# Mutating an antibody Fv against a Streptomyces cupin domain-containing protein

The target is a cupin domain-containing protein from Streptomyces.

Target sequence: MRVNTPGEADVFTTATGAMTSLATPSRGTSEVSAWTVHMPAHSRGPLHSVDREQVWLPLSGTLTIEVDGEDRSVAPGQAAILPAGEPRQIRTGEEAAEVVVCMANHCLATVTATGEVRQVPWTE

Starting Fv, with VH and VL each numbered sequentially: VH: QVQLVQSGAEVKKPGASVKVSCKAFGYTFTDYLMHWVRQAPGQGLEWVGWIIIGSGITNYAQKFQGRVTMTRDTSISTAYMELSRLRSDDTAVYYCARGADPHISPNDIEYWGQGTMVTVSS VL: DIQMTQSPSSVSASVGDRVTIACRASQSIFIFLNWYQQRPGKAPQLLIYAASRLQSGVPSRFSGSGSGTDFTLTINSLQPEDFATYYCQQALSDPVTFGGGTKLEIK

Co-folded model of the target and the binder:
């Protein structure tokens, strides 16, 4: 059994927030990855897909997730199940959000607008 | 087509400041993070820092903390880097550079400006 | 801070040769290693990201490999336009850090 405590090297800052890696392949997992996401209020993530199913679990703040042109709210106490390969965009409204994200180890993300495929540092 | 166009070469004396501009074309400026990287003549690449254009949040390499200020003017899609208290070893080409993607791989630096030569001499 | 060490600092080779360039990180960066080409007087250009993935438009004679702390850029069948300086860069965390560069000279 292993307990990971994140340090500065485990925090990844992007244009839309900060991800903190907790349990990932490089941090000792063999099957399942988990990290946290901080999204500031009034934030908009990319329209993108991931080749792994993801579960998004807000701990605070409400997310709006757009899939196929339709918005759905996900609040604390709820979970969003984002299928592999399905494009989505995640946004915040008036409040910042703190979210736990889980998925199987290893993913590739595709940016829908450009078709570019990237590995995601905080998931590895 | 993504393009970054930087201001022209500067010659400065030690102790002065310089402000380099970087005008962005071909993408939504406020969605991205902008890196600044410098290269002294005959030397390698050195990261100065980045700015998140939308929020204005910055992160500077420790070496430049207290001497560098990165800003932007979103109305003209232009990022700025100002370096104060210049020394001769600040002589370098300064590049602005955009990450490949703002959300997924921000440190995959894909698009570079043409560079701005800053010469610091007495 | 993660230190990046490149070797060799320069290499001379002939057109058609296979060239390898090494990069070592001071701690594991997993696969988050980029390679850049910089031709004289020009800005750097991204060649390879995530250790082994070719950037769009990069010729297939370029390849990258490695994980953890040790990484390699390989150029198969060297061409005249490959005369340049090559840099590795860790993309895992801030501060962004680069290797010292490898100057490739054609005999």
């Amino acid at each position: 059994m292993r307990v990971n405590t994140p340090g500065e090297a485990d925090v990844f800052t992007t244009a839309t927030g900060a991800m903190t890696s907790l349990a990932t392949p490089s941090r000792g997992t063999s099957e399942v990855s988990a990290w946290t996401v901080h999204m500031p209020a009034h934030s908009r993530g990319p329209l993108h897909s991931v080749d792994r199913e993801q579960v998004w679990l807000p701990l605070s703040g409400t997310l709006t997730i757009e899939v196929d042109g339709e918005d759905r709210s996900v609040a604390p106490g709820q979970a969003a199940i984002l299928p592999a390969g399905e494009p989505r965009q995640i946004r915040t409204g008036e409040e910042a959000a703190e979210v736990v994200v889980c998925m199987a180890n290893h993913c590739l993300a595709t940016v829908t607008a450009t078709g570019e495929v990237r590995q995601v540092p905080w998931t590895e | 087509q993504v393009q970054l166009v930087q201001s022209g070469a500067e010659v400065k004396k030690p102790g002065a400041s310089v402000k380099v501009s970087c005008k962005a074309f071909g993408y939504t400026f406020t969605d991205y993070l902008m890196h600044w990287v410098r290269q002294a003549p005959g030397q390698g690449l050195e990261w100065v820092g980045w700015i998140i254009i939308g929020s204005g949040i910055t992160n500077y390499a420790q070496k430049f903390q207290g001497r560098v200020t990165m800003t932007r003017d979103t109305s003209i899609s232009t990022a700025y880097m100002e370096l104060s208290r210049l020394r001769s070893d600040d002589t370098a080409v300064y590049y602005c550079a955009r990450g490949a993607d703002p959300h997924i791989s921000p440190n995959d630096i894909e698009y570079w400006g043409q560079g701005t030569m800053v010469t610091v001499s007495s | 801070d993660i230190q990046m060490t490149q070797s060799p600092s320069s290499v001379s080779a002939s057109v058609g040769d296979r060239v390898t360039i090494a990069c070592r990180a001071s701690q594991s960066i997993f696969i988050f290693l980029n390679w850049y080409q910089q031709r004289p007087g020009k800005a750097p250009q991204l060649l390879i990201y995530a250790a082994s993935r070719l950037q769009s438009g990069v010729p297939s004679r370029f390849s990258g490999s490695g994980s953890g702390t040790d990484f390699t850029l390989t150029i198969n069948s060297l061409q005249p336009e490959d005369f340049a300086t090559y840099y590795c860069q860790q993309a895992l965390s801030d501060p962004v850090t680069f290797g010292g560069g490898t100057k490739l000279e054609i005999k």

All structures and binding effects described here are predicted by computation, not measured in a laboratory.

## VH D31R and VL F32L

With VH D31R in CDR-H1 and VL F32L in CDR-L1, predicted association is strongly disfavored relative to the starting design, which serves as the reference until a mutant surpasses it. VH D31 only grazes target A15, whereas VL F32 lies against target Q119, V120, P121 and E124. The mutant cannot be placed reliably on the target. Losing the aromatic ring is a plausible cause, but the charge reversal may also contribute. Neither mutation is kept.

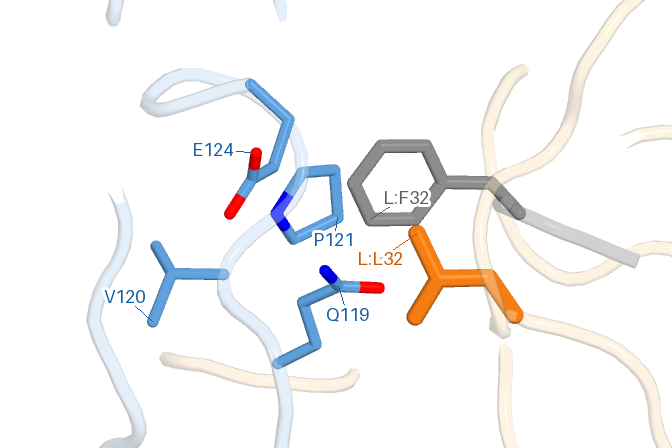
VL F32L, with the old side chain in gray, the new one in orange, and target Q119, V120, P121 and E124 in blue. Dashes in these pictures mark polar contacts in a single prediction; the text follows the consensus of the predictions, so the two can differ.

## VH I52V

When VH I52V, in CDR-H2, is set against the reference, its predicted binding is indistinguishable. Isoleucine rests on target A15, while the shorter valine only brushes target T13, T14 and A15. VH L33 now settles against target T14 and A15, perhaps making up the difference. The reference keeps isoleucine.

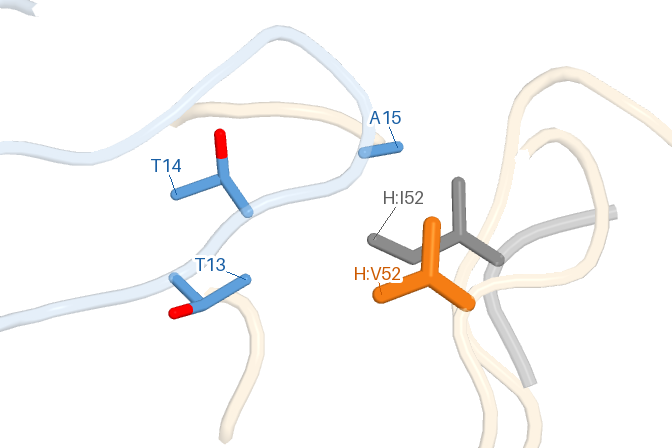
VH I52V beside target T13, T14 and A15.

## VH I52N

For VH I52N, the prediction is a large regression from the reference. No dependable model of the complex emerges to show what replaces the isoleucine contact with target A15. Since valine is tolerated, the trouble probably lies in asparagine's polarity or shape more than in its size. The mutation is discarded.

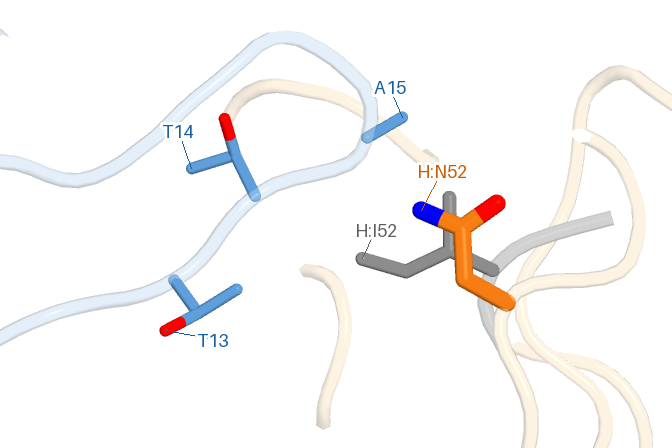
VH I52N with target T13, T14 and A15.

## VL I31F

Against the reference, VL I31F in CDR-L1 is predicted to leave binding unchanged. Both side chains lie against target Q119, and a new contact between VH S105 and target R118 brings no net benefit. A larger hydrophobic group seems to offer nothing beside this polar glutamine, and the reference stands.

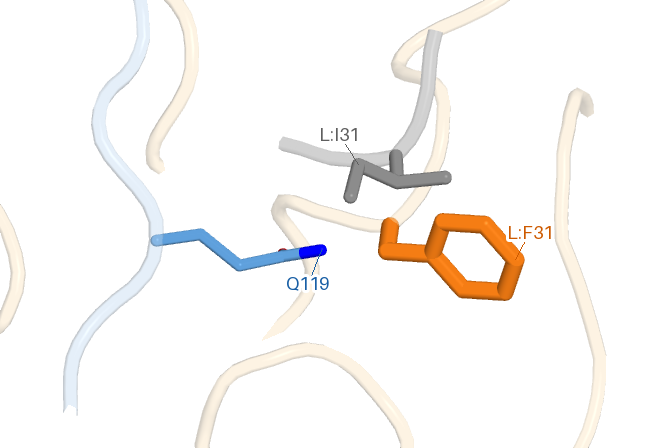
VL I31F next to target Q119.

## VH H103W and VL F32Q

The computed outcome of pairing VH H103W in CDR-H3 with VL F32Q is negative for binding. In the reference, VH H103 hydrogen-bonds to target T16 and fits against the loop at target G45 and P46, while VL F32 covers the stretch around target P121. The mutant's binding geometry is uncertain. Tryptophan may be too bulky, and glutamine gives up a flat nonpolar face, but these effects cannot be separated. Both mutations are dropped.

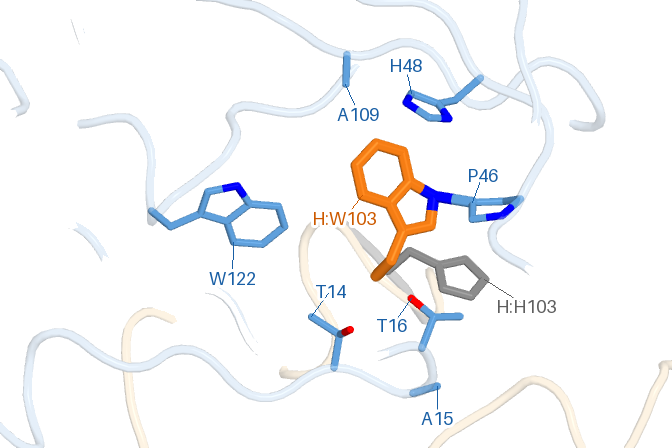
VH H103W among target T14, A15, T16, P46, H48, A109 and W122.

## VH L33F and VH I104F

With VH L33F in CDR-H1 and VH I104F in CDR-H3, the modelled interaction gains considerable strength over the reference. VH L33 scarcely reaches target T13, whereas VH F33 lies against target T14 and A15. VH I104 contacts target H48 and A109; VH F104 retains these and extends to target P46, V111, R118, V120 and W122.

The rings appear to fill space that the aliphatic side chains leave open, outweighing the lost contacts of VH P106 with target T14 and VL F32 with target V120. The credit belongs to the pair, and this mutant becomes the reference.

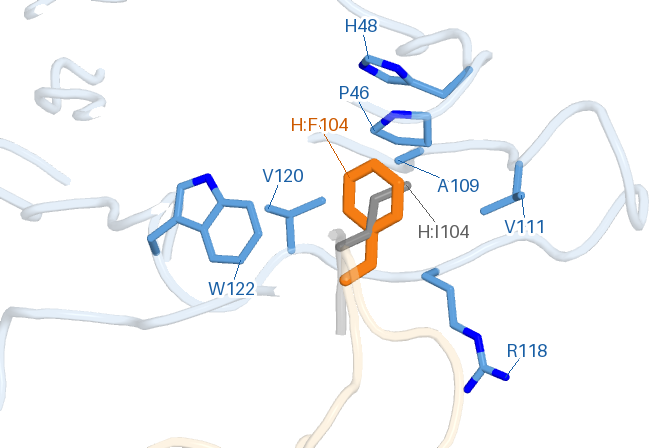
VH I104F amid target P46, H48, A109, V111, R118, V120 and W122.

## VL P95Y

For the binder carrying VL P95Y in CDR-L3, predicted association is favored over the reference. Proline makes no lasting contact, but tyrosine leans on target E8 and hydrogen-bonds to it, as suits a hydroxyl beside an acidic residue. The neighboring VL D94 also gains contact with target F12 and hydrogen bonds to target T13, including its backbone. Removing proline's constraint may let the loop fit more closely. VL P95Y joins the reference.

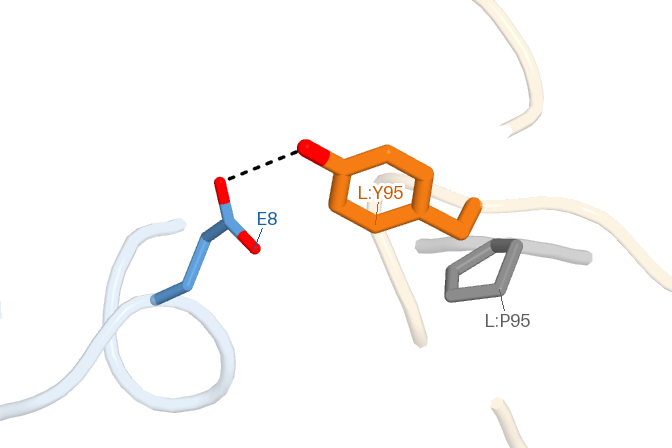
VL P95Y beside target E8.

## VL F32V

Set against the reference, the VL F32V mutant shows inferior predicted binding. Phenylalanine spans target Q119 and P121, while valine reaches only the proline. The hydrogen bond from VH H103 to target T16 and the salt bridge from VH D108 to target R118 also disappear, suggesting that the ring helps seat the whole Fv. This agrees with the paired mutants that place leucine or glutamine here, and VL F32 stays.

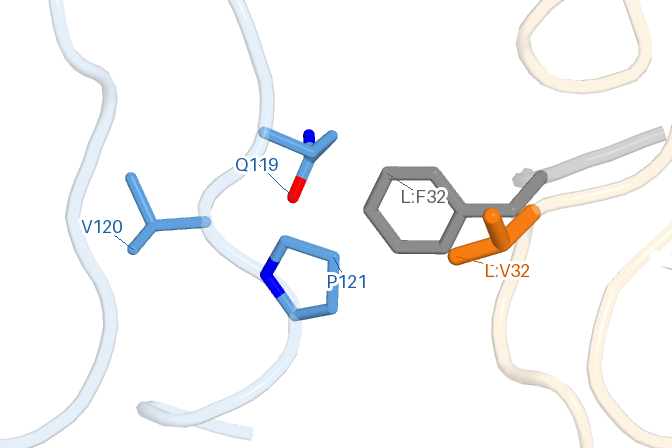
VL F32V with target Q119, V120 and P121.

## VH H103Y and VL D94N

For VH H103Y with VL D94N, the prediction is a step back from the reference. Tyrosine lies against target A15, T16, G45 and P46 but lacks histidine's hydrogen bond to T16. In CDR-L3, asparagine gives up aspartate's hydrogen bonds to target T13 and merely skims target V11 through T13. VH F104 also loses target P46, and VL F30 loses target E124. The missing hydrogen bonds on either chain could explain the decline, and neither mutation is retained.

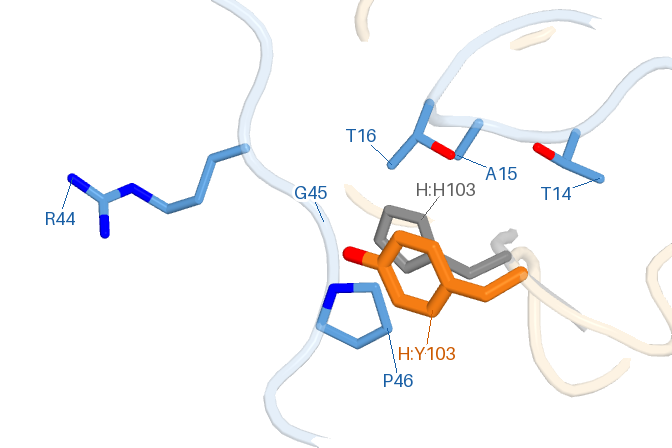
VH H103Y near target T14 to T16 and R44 to P46.

## VH I52L and VH H103F

Against the reference, VH I52L with VH H103F is predicted to give a poorer binder. Leucine makes firmer contact with target A15 than isoleucine does, while VH F33 shifts from target A15 toward T13. VH F103 covers target A15, G45 and P46, but its ring cannot hydrogen-bond to target T16. As with tyrosine, packing seems a poor substitute for that bond, although leucine may share the blame. The reference is unchanged.

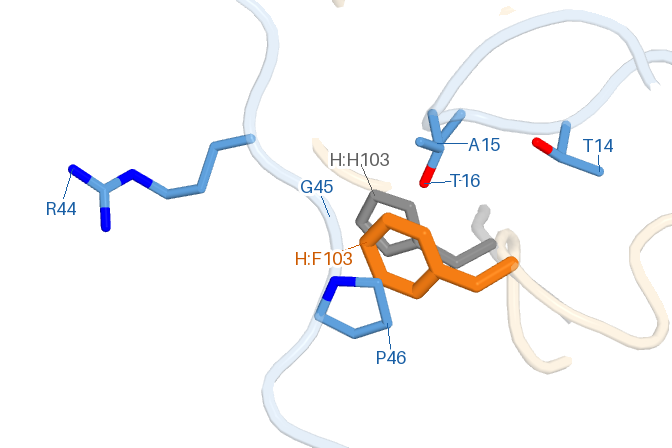
VH H103F alongside target T14 to T16 and R44 to P46.

## VH I57E

Computed against the reference, VH I57E in CDR-H2 is neutral for binding. Isoleucine has no persistent contact, and glutamate only grazes target T13. Elsewhere, VL F32 regains target V120. The position appears peripheral enough to accept a charge without profiting from it, so the mutation is not carried forward.

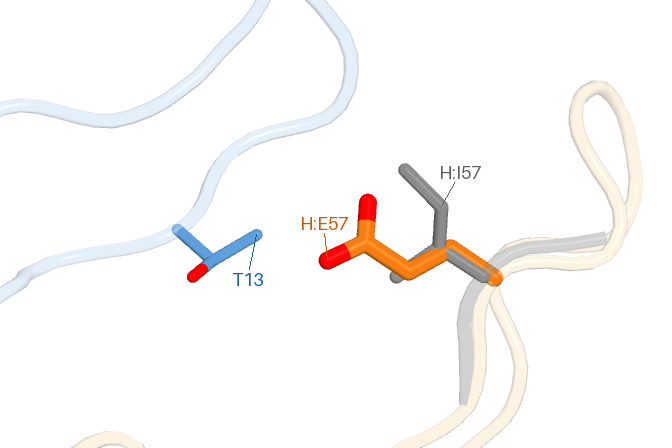
VH I57E near target T13.

## VH D101N

With VH D101N in CDR-H3, the modelled interaction keeps the strength of the reference. Aspartate lightly touches target V111 and R118, asparagine brushes only V111, and VH I52 closes onto target A15. Despite the nearby arginine, this negative charge seems to contribute little. The reference retains aspartate.

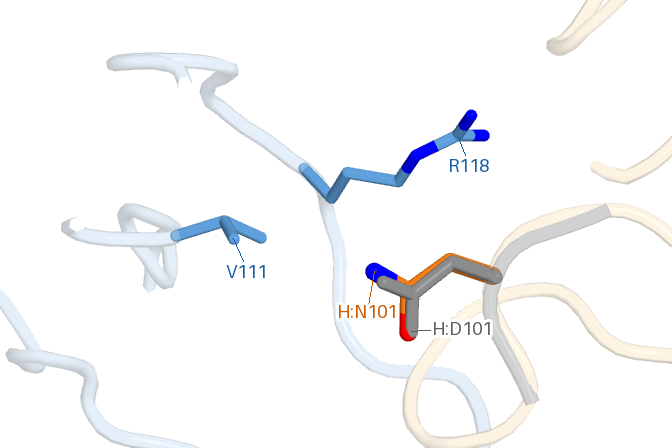
VH D101N with target V111 and R118.

## VH F33H

For the binder carrying VH F33H, predicted association is disfavored relative to the reference. Histidine keeps the contact with target T14 and adds a hydrogen bond to the target T13 backbone, but loses target A15. Elsewhere, VH I52 gains target T13 and T14, and VH E110 forms a salt bridge with target R118.

The light chain fares less well: VL L92 leaves target F12, and VL R53 and VL D94 each lose a hydrogen bond, to target V117 and T13 respectively. The larger, nonpolar ring may support a better overall fit, and VH F33 stays.

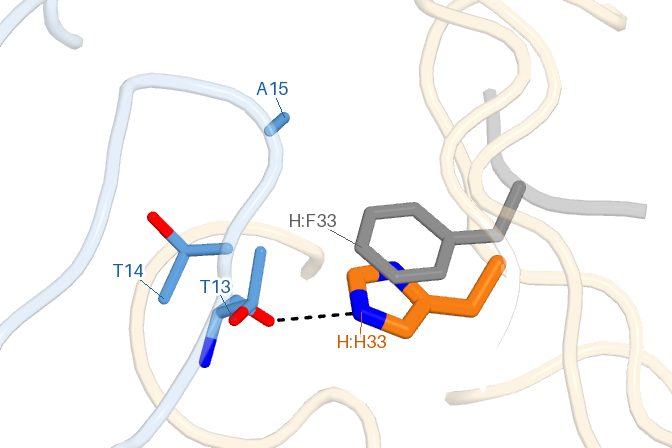
VH F33H beside target T13, T14 and A15.

## VH F104E and VL L92I

When VH F104E with VL L92I is compared with the reference, its computed binding is inferior. Glutamate hydrogen-bonds to target H48 and still touches R118, but abandons the ring's contacts with target P46, A109 and V111. In CDR-L3, isoleucine keeps leucine's contact with target F12 but loses P121. VL R53 also loses its bond to the target V117 backbone. Placing a charge among nonpolar residues is probably costly, though this pair does not isolate that effect. Both mutations are set aside.

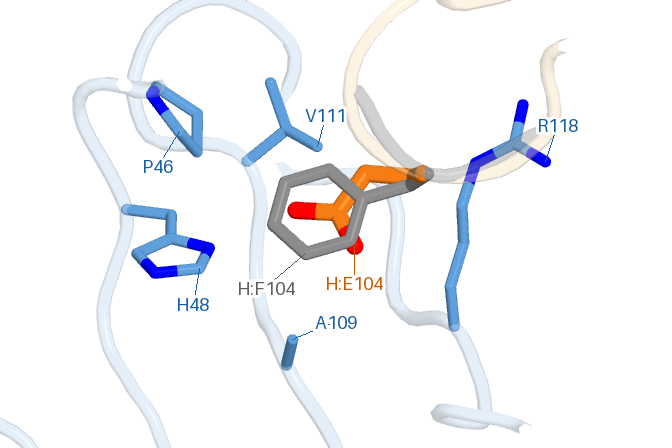
VH F104E among target P46, H48, A109, V111 and R118.

## VH I52S and VL D94N

VH I52S with VL D94N registers as a predicted regression from the reference. Serine loses even isoleucine's light touch on target T13 through A15, although VH F33 gains target T13. Asparagine trades aspartate's contacts with target F12 and T13 for a hydrogen bond to the target V11 backbone. Both mutants containing VL D94N lose its bonds to target T13 and fare worse, which suggests a preference for aspartate without proving it. The reference stands.

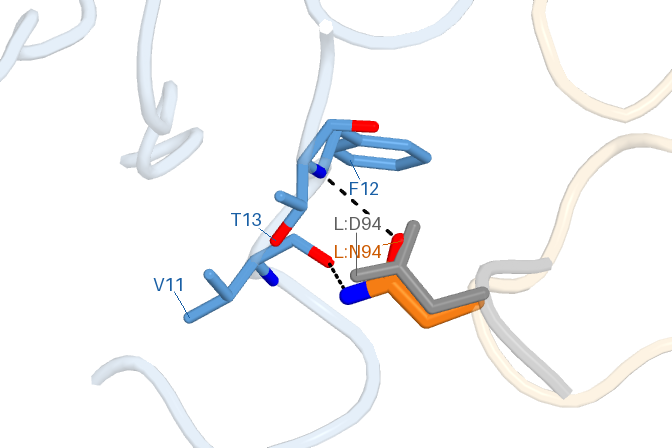
VL D94N beside target V11, F12 and T13.

## VL I31S

Against the reference, VL I31S is predicted to make a much better binder. Isoleucine presses against target Q119, whereas serine hardly reaches it. Meanwhile, VL R53 gains a salt bridge with target E116, and VH H103 gains contact with target A15.

The local contact alone does not explain so large a gain. Since isoleucine and phenylalanine perform alike, one possibility is that either bulky group hinders a fit that the small, polar serine allows. This mutant becomes the reference.

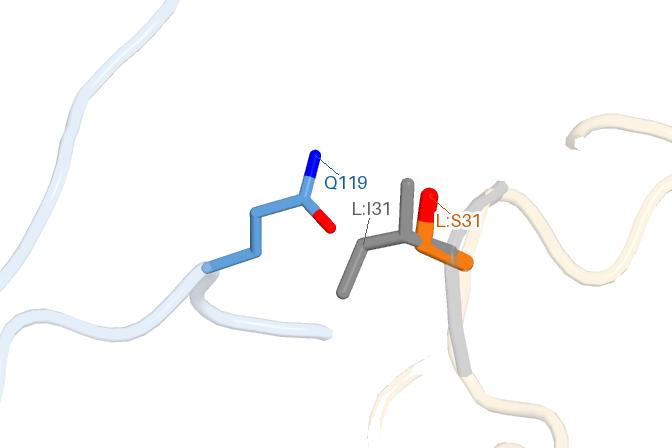
VL I31S next to target Q119.

## VH F33Y and VL Y49R

Relative to the reference, the computed outcome of VH F33Y with the framework mutation VL Y49R is negative for binding. VH Y33 preserves the packing against target T14 and A15 and adds hydrogen bonds to the backbone of target T13 and T14. VH P102 gains packing against target A15 as VH H103 loses it.

VL R49 replaces tyrosine's hydrogen bond to target E116 with a salt bridge, but also brings positive charge close to target R118. That repulsion may outweigh the new bonds, though a cost from the VH Y33 hydroxyl cannot be excluded. Neither mutation is kept.

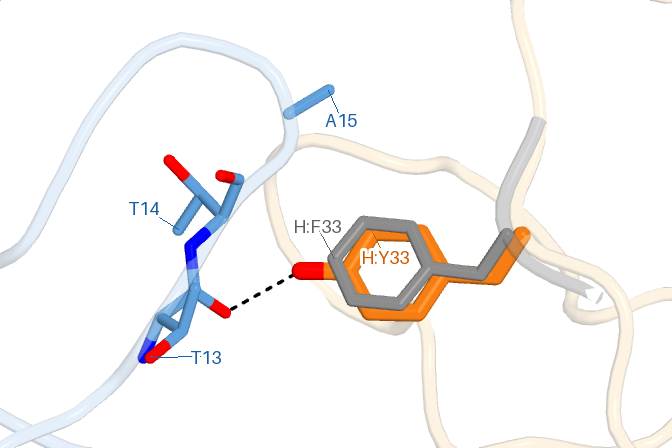
VH F33Y with target T13, T14 and A15.

## The design carrying VH L33F, VH I104F, VL I31S and VL P95Y

The best design overall combines these four mutations. It is predicted to bind far better than the starting Fv, and its interface is modelled with confidence.

Final sequence: VH: QVQLVQSGAEVKKPGASVKVSCKAFGYTFTDYFMHWVRQAPGQGLEWVGWIIIGSGITNYAQKFQGRVTMTRDTSISTAYMELSRLRSDDTAVYYCARGADPHFSPNDIEYWGQGTMVTVSS VL: DIQMTQSPSSVSASVGDRVTIACRASQSIFSFLNWYQQRPGKAPQLLIYAASRLQSGVPSRFSGSGSGTDFTLTINSLQPEDFATYYCQQALSDYVTFGGGTKLEIK

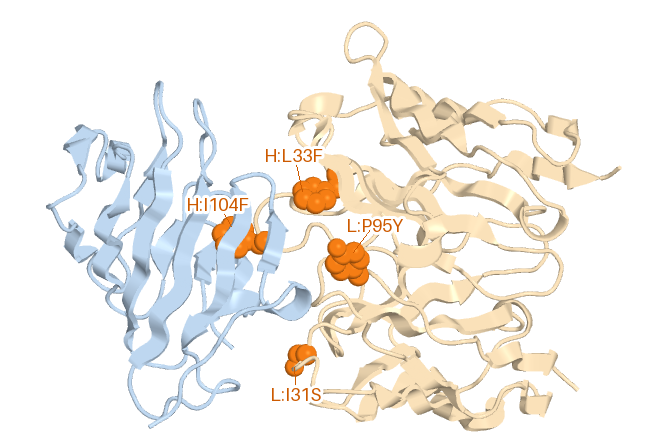
The whole complex, with the target in pale blue, the binder in pale orange, and the side chains that differ from the start as orange spheres.

## What the target wants from a binder

On VH, the predictions favor phenylalanine at both 33 and 104, the first against target T14 and A15 and the second against target P46, H48, V111 and R118. They favor keeping VH H103, which combines ring packing with a hydrogen bond to target T16, although its replacements appear only in paired mutants. Untested supporting contacts include VH W50 on target T13, the backbone bond from VH P102 to target A15, and the bonds from VH S105 and D108 to target R118.

On VL, the predictions favor a small, polar serine at 31 and an aromatic ring at 32, over target Q119 and P121. In CDR-L3, the preferred combination is nonpolar VL L92 on target F12 and P121, VL D94 hydrogen-bonded to target T13, and VL Y95 reaching target E8. VL Y49 and R53 engage target E116.

The predictions argue against shrinking VL F32 or placing asparagine at VH 52 or histidine at VH 33. Less certainly, they discourage a negative charge at VH 104 and a positive one at VL 49, near target R118. VH 57 and 101 tolerate the charge changes tried. A new hydrogen bond or salt bridge does not by itself ensure better predicted binding, so each must be weighed against what the rest of the interface gives up.